# Reshaping a nanobody against a Cytophagales plasmid stabilization protein

A lone tyrosine marked one end of the binding site on this target, a plasmid stabilization protein from Cytophagales. The rest of the mostly helical surface mixed hydrophobic side chains with charged ones, chiefly acidic.

Target sequence: MKIQSHGSFERDLKKLPDAVLDEIEKIYVAIEEAQSLNDLTYSVRKMEGNKKLKAFRLRLGENSDYRIGFYLEGDTVVLSRILNRKDIYKKFPPKK

Starting nanobody (VHH): EVQLVESGGGLVQAGGSLRLSCVASGITSGRGKMAWYRQPPGNERDWVATIFVEFVFYADSVKGRFTVSRDNAKNTLYLQMNSLEPEDTATYYCWDNRNKIWGQGTLVTVSS

The predicted pose of the binder on its target:
């Protein structure tokens, strides 16, 4: 799948420990090699909300407290946020 | 053996430009976190810039003058340095976060 990212994702990256960045690198590779979300071995769940927006969260490794919030637009994954579990539910997807 | 080798340093007049290279051997650098640091004579090693995947972050002192890029096919990290100033005089090091290794450094001297 193709990957794009929001500026908010870049800002979130600046605050992360190196060990978390190493996991994010692995996830980039996994997404690029995958043909669909079902090809991923990570836990991925659809977020409730807007009927037109396909918003999801991905858990970084088996016991990680970090989540990636993203949208799926065709075959393109649009990375929006990378936050801990508590913050991802508060901040992603953004409320109007 | 995992190694980082910097090159492209030299003597340049103020206002000039240099392009540094850091070639990784014995590893696939991939999209992982790598960085440029510099050590001015008689001073500590200072952070210059970081690349992670496609994202690049700069120290305020070099923002707008320096550009980092990466060629994954060549396992090479680049630092394009423009509008060089005497204060940019330092030994420049590349850092690979995954393997926790430094390169040997390349000396940049900027004369007025």

Nothing was measured in a laboratory: every structure and every outcome was a computed prediction. Residues are numbered sequentially along each chain, not by an antibody scheme. Each mutant was built on the best design so far, the working design, and compared with it.

## F55Q

The binder's F55, in CDR2, lay against target residues S5, F9, E10 and L13. Against the target, F55Q made for a far worse predicted binder. No reliable pose emerged, probably because a flexible, polar glutamine could not stand in for a ring beside F9 and L13.

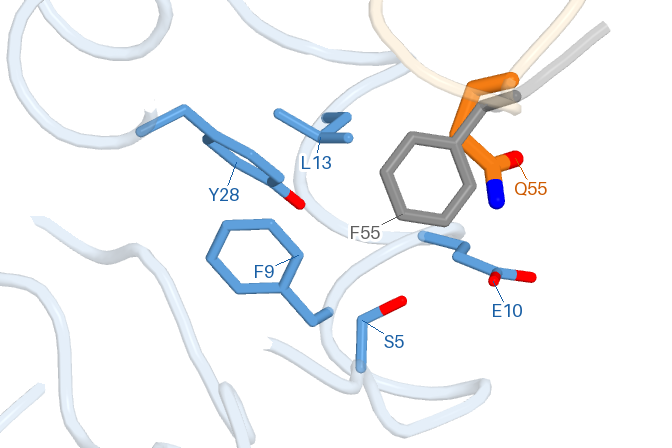
F55Q among target S5, F9, E10, L13 and Y28, with the old side chain gray, the new one orange and target residues blue. Each close-up shows one of several predicted models, with close polar atoms joined by dashes; some don't hold up in repeat predictions, and the text doesn't count them.

## R98K

In CDR3, R98 formed a salt bridge with target E25. After R98K, the predicted affinity for the target was about the same. Lysine kept the bridge, suggesting that either positive side chain would serve. The working design retained arginine.

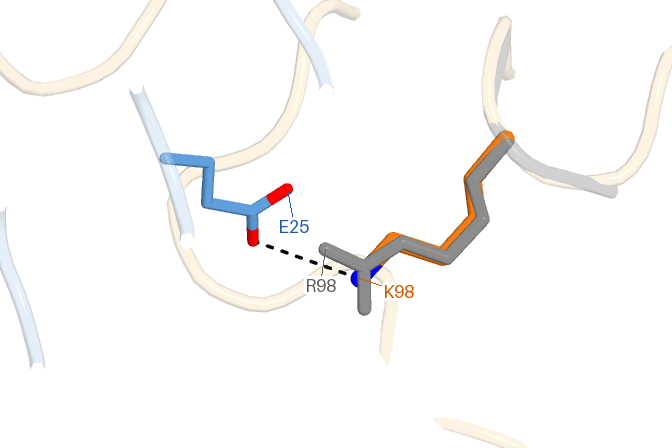
R98K beside target E25.

## F52T

F52 of CDR2 covered target L13, L21, I24 and E25. Set against the working design, F52T was predicted to be far weaker. The mutant could not be placed with confidence, and threonine was likely too small and polar for this hydrophobic patch.

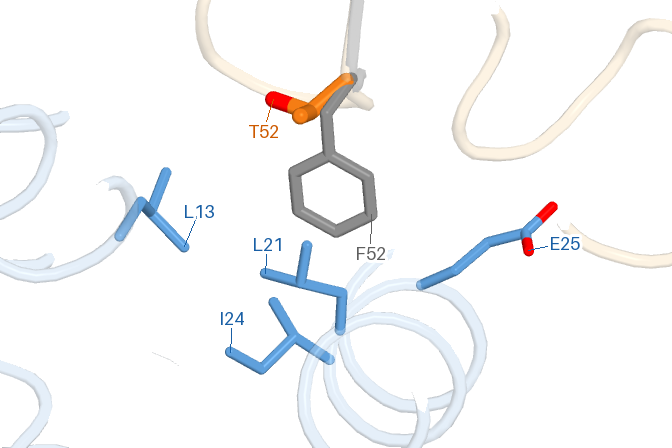
F52T laid onto the earlier design's pose, with target L13, L21, I24 and E25.

## N97Y

N97 in CDR3 rested on target D18. In the N97Y mutant, the modelled bond with the target was weaker than in the working design. Tyrosine found no lasting partner, and the neighboring R98 lost its salt bridge to target E25, so the bulky ring may have unsettled the loop.

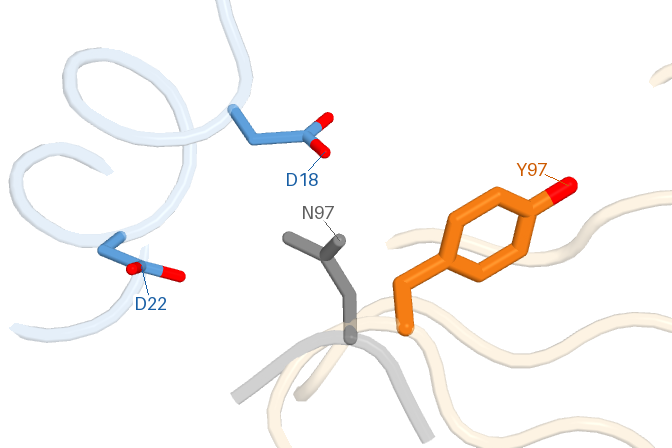
N97Y near target D18 and D22.

## R31Y+F55H+N97R+R98H

R31 in CDR1 made a backbone hydrogen bond to target E25 and a salt bridge to E32. The binder's F55 occupied the patch around target F9, while N97 and R98 met target D18 and E25, respectively. The binder with R31Y+F55H+N97R+R98H was a weaker predicted hit than the working design.

Y31 lay along target Y28, V29 and E32, hydrogen-bonding to the last. H55 hydrogen-bonded to target S5, E10 and Y28 and touched L13, but no longer F9. R97 formed salt bridges with target D18 and D22, H98 only grazed E25, and the binder's S29 came against E25. The new polar contacts may not have repaid the lost hydrophobic packing and original salt bridges, though no single replacement could be blamed.

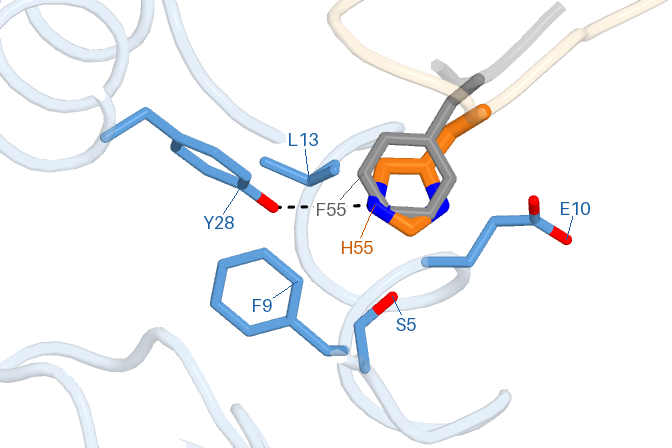
F55H with target S5, F9, E10, L13 and Y28.

## E54V

E54 in CDR2 had no consistent contact with the target. E54V made for a better predicted binder and became the working design.

Valine settled against target Y28. The binder's F55 also reached Y28 and its F57 reached target L13, although N97 stopped packing against D18. A small hydrophobic group plausibly suited the tyrosine ring, and removing a negative charge near an acidic surface may have helped.

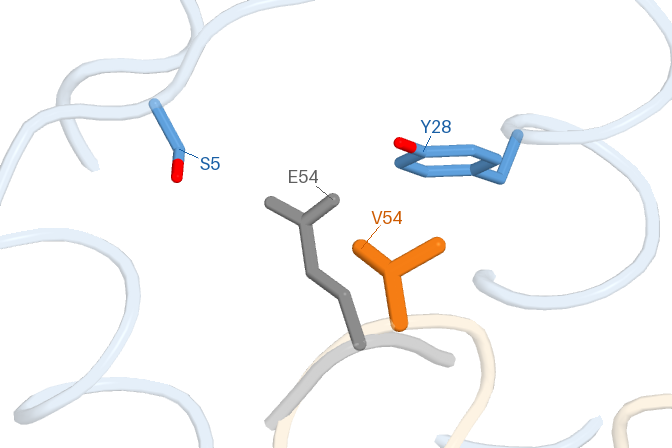
E54V with target S5 and Y28.

## V53W

In the new working design, V53 of CDR2 sat against target E25 and Y28. After V53W, the computed affinity was far lower. The complex had no dependable pose, and tryptophan probably needed more room than this position against the helix offered.

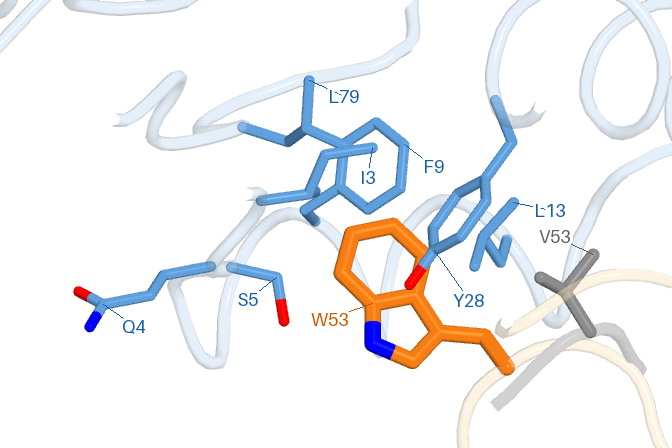
V53W with target residues including S5, F9, L13, Y28 and L79.

## V54L

The binder's newly installed V54 touched target Y28. Compared with the working design, V54L was predicted to be much weaker. There was no trustworthy pose to explain so large an effect from one extra carbon, although the longer, differently branched leucine may have fitted poorly beside the ring.

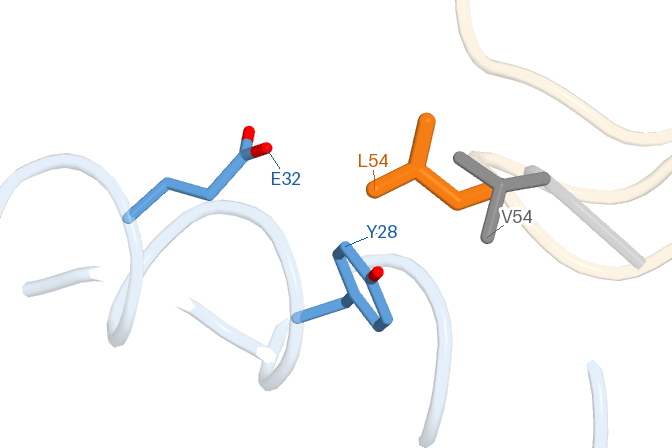
V54L near target Y28 and E32.

## R31N

The binder's R31 still bridged to target E32, and met E25 through packing and a backbone hydrogen bond. In the R31N mutant, the predicted bond with the target was far weaker than in the working design.

Asparagine touched only target V29, and the binder's N97 lost a hydrogen bond to target D18. Giving up both E25 and E32 with so little in return was the likely cost.

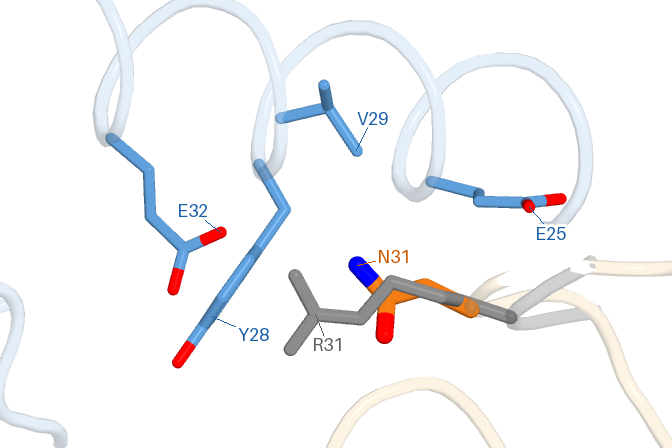
R31N with target E25, Y28, V29 and E32.

## F57H

F57 in CDR2 lay across target E10, L13 and K14. The binder with F57H was a far weaker computed hit than the working design. Its placement was uncertain. The smaller, more polar ring may have been a poor cover for the leucine and for the hydrocarbon stems of the glutamate and lysine.

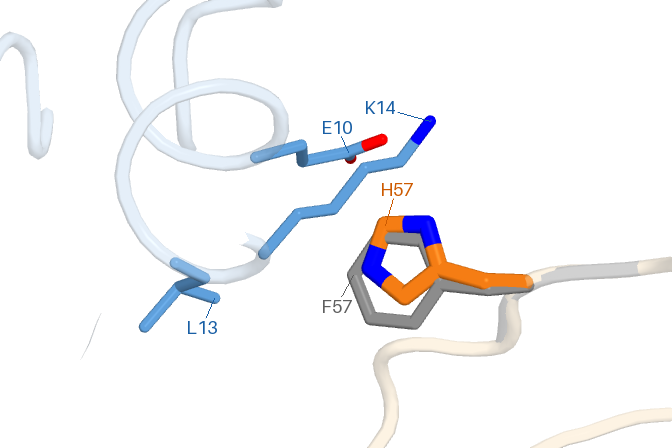
F57H laid onto the earlier design's pose, with target E10, L13 and K14.

## R31T+F52I+V53I+F55W

The binder's R31 held target E25 and E32. In CDR2, F52 covered target L13, L21, I24 and E25, V53 met E25 and Y28, and F55 touched S5, F9, E10, L13 and Y28. Against the target, R31T+F52I+V53I+F55W made for a better predicted binder, and all four replacements were carried forward.

W55 kept the old ring's partners, reached target L79 and hydrogen-bonded to S5. I52 contacted target L13, K14 and L21, leaving I24 and E25 to I53. T31 gave up target E32 but held E25 with an added hydrogen bond. Elsewhere in the binder, R98 moved its salt bridge from target E25 to D22, G32 lost its backbone hydrogen bond to E25, and F57 left L13.

The hydrophobic side chains may have shared out the surface more effectively, but the gain could be credited only to the set.

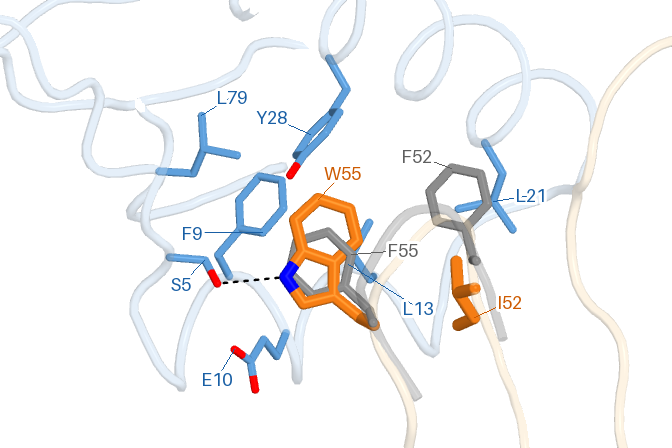
F55W and F52I with target S5, F9, E10, L13, L21, Y28 and L79.

## G32P

G32 in CDR1 now only brushed target D22 and E25. After G32P, the predicted affinity was higher, and proline joined the working design.

P32 pressed against target L21 and D22, and the adjacent K33 also reached L21, while T31 lost its hold on target E25. Proline probably supplied a compact nonpolar surface and stiffened the loop in a useful shape.

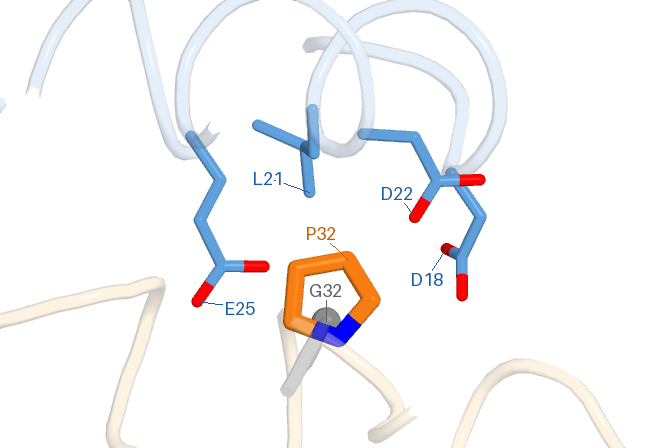
G32P with target D18, L21, D22 and E25.

## P32M

The binder's P32 rested on target L21 and D22. Relative to the working design, P32M was modelled as weaker. Methionine touched the same residues, but the binder's R98 lost a backbone hydrogen bond to target D18. This suggested that proline's backbone constraint mattered beyond its hydrophobic contact.

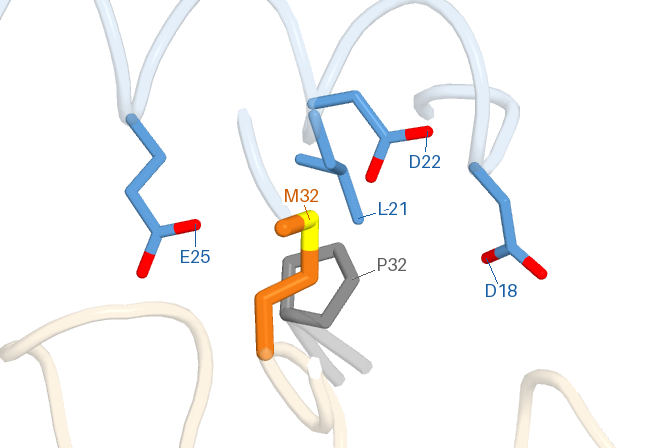
P32M with target D18, L21, D22 and E25.

## I52W

I52 of CDR2 was seated against target L13, K14 and L21. In the I52W mutant, the expected bond with the target was far weaker than in the working design. No convincing pose was found. Since phenylalanine and isoleucine had both been accommodated, tryptophan probably exceeded the available space.

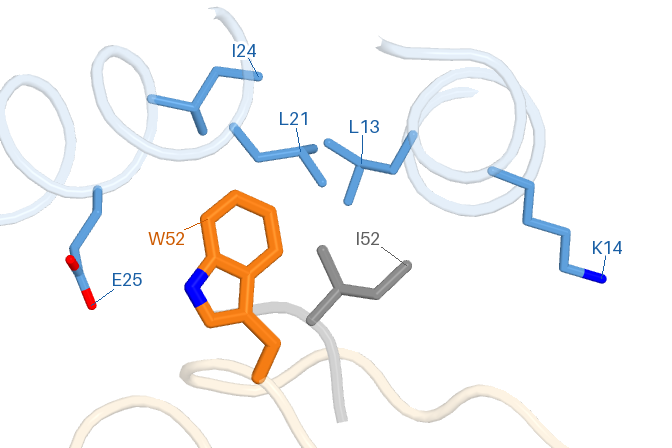
I52W with target L13, K14, L21, I24 and E25.

## S29E

S29 in CDR1 had no stable partner on the target. The binder with S29E was predicted to be a comparable hit to the working design, which kept serine. The glutamate lay near the like charge of target D22 without an evident penalty, perhaps because it remained exposed to solvent.

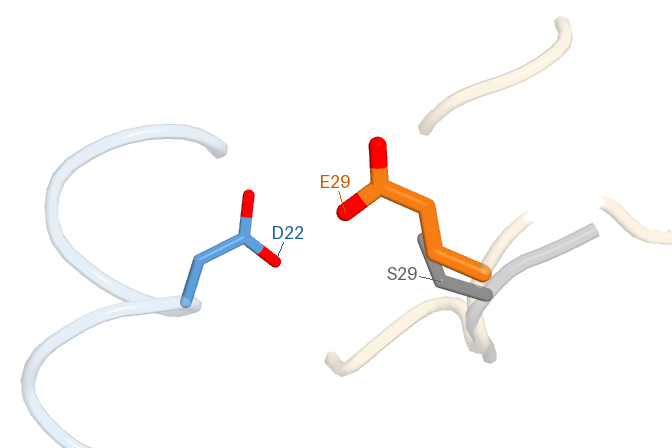
S29E near target D22.

## G30R+I52L+V54A+R98Y

G30 in CDR1 made no persistent contact. The binder's I52 touched target L13, K14 and L21, V54 touched Y28, and R98 had a backbone hydrogen bond to D18 and a salt bridge to D22. Against the target, G30R+I52L+V54A+R98Y made for a far worse predicted binder.

L52 kept target L13 and L21 but lost K14, A54 still met Y28, and Y98 merely leaned on D22. The binder's R30 and framework R70 gained salt bridges to target E25. Its P32 reached E25 and I53 reached Y28, while K33 left L21. Poorer CDR2 packing and the loss of R98's polar bonds may have outweighed the gains, but the replacements were not tested separately.

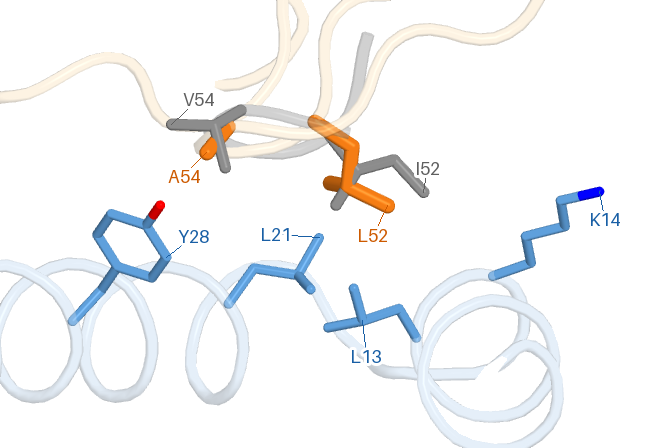
I52L and V54A with target L13, K14, L21 and Y28.

## R31T+G32P+F52I+V53I+E54V+F55W

The best design overall was the one reached with G32P. It carried these six replacements, had a confidently modelled interface and was predicted to bind far better than the starting nanobody.

Final sequence: EVQLVESGGGLVQAGGSLRLSCVASGITSGTPKMAWYRQPPGNERDWVATIIIVWVFYADSVKGRFTVSRDNAKNTLYLQMNSLEPEDTATYYCWDNRNKIWGQGTLVTVSS

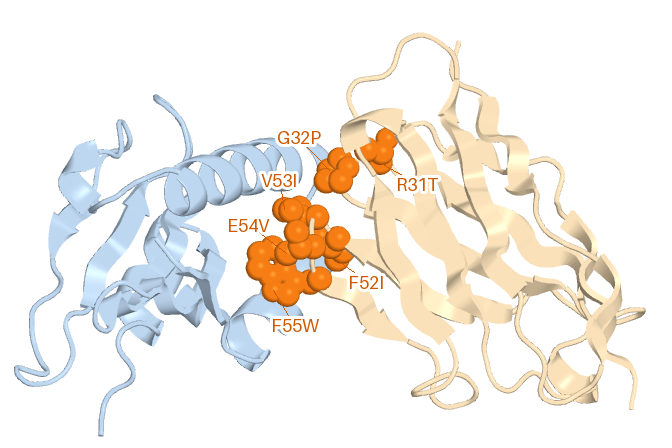
The whole final complex, with the target pale blue, the binder pale orange and the side chains that differ from the start shown as orange spheres.

The predictions favored a hydrophobic CDR2 with closely matched side-chain sizes. Binder position 55 called for a large aromatic against target F9 and L13, with tryptophan also reaching S5 and L79. Position 57 favored phenylalanine over target E10 and K14, and position 54 favored valine on Y28. Isoleucines at 52 and 53, introduced as part of a set, covered the target's L13, L21 and I24.

Around that core, the predictions favored proline at binder position 32 beside target L21 and D22, asparagine at 97 facing D18, and a positive side chain at 98 near the acidic helix. They disfavored polar replacements at 52, 55 and 57, tryptophan at 52 or 53, leucine at 54, asparagine at 31 and tyrosine at 97. Extra salt bridges did not rescue the combinations that also trimmed the hydrophobic core.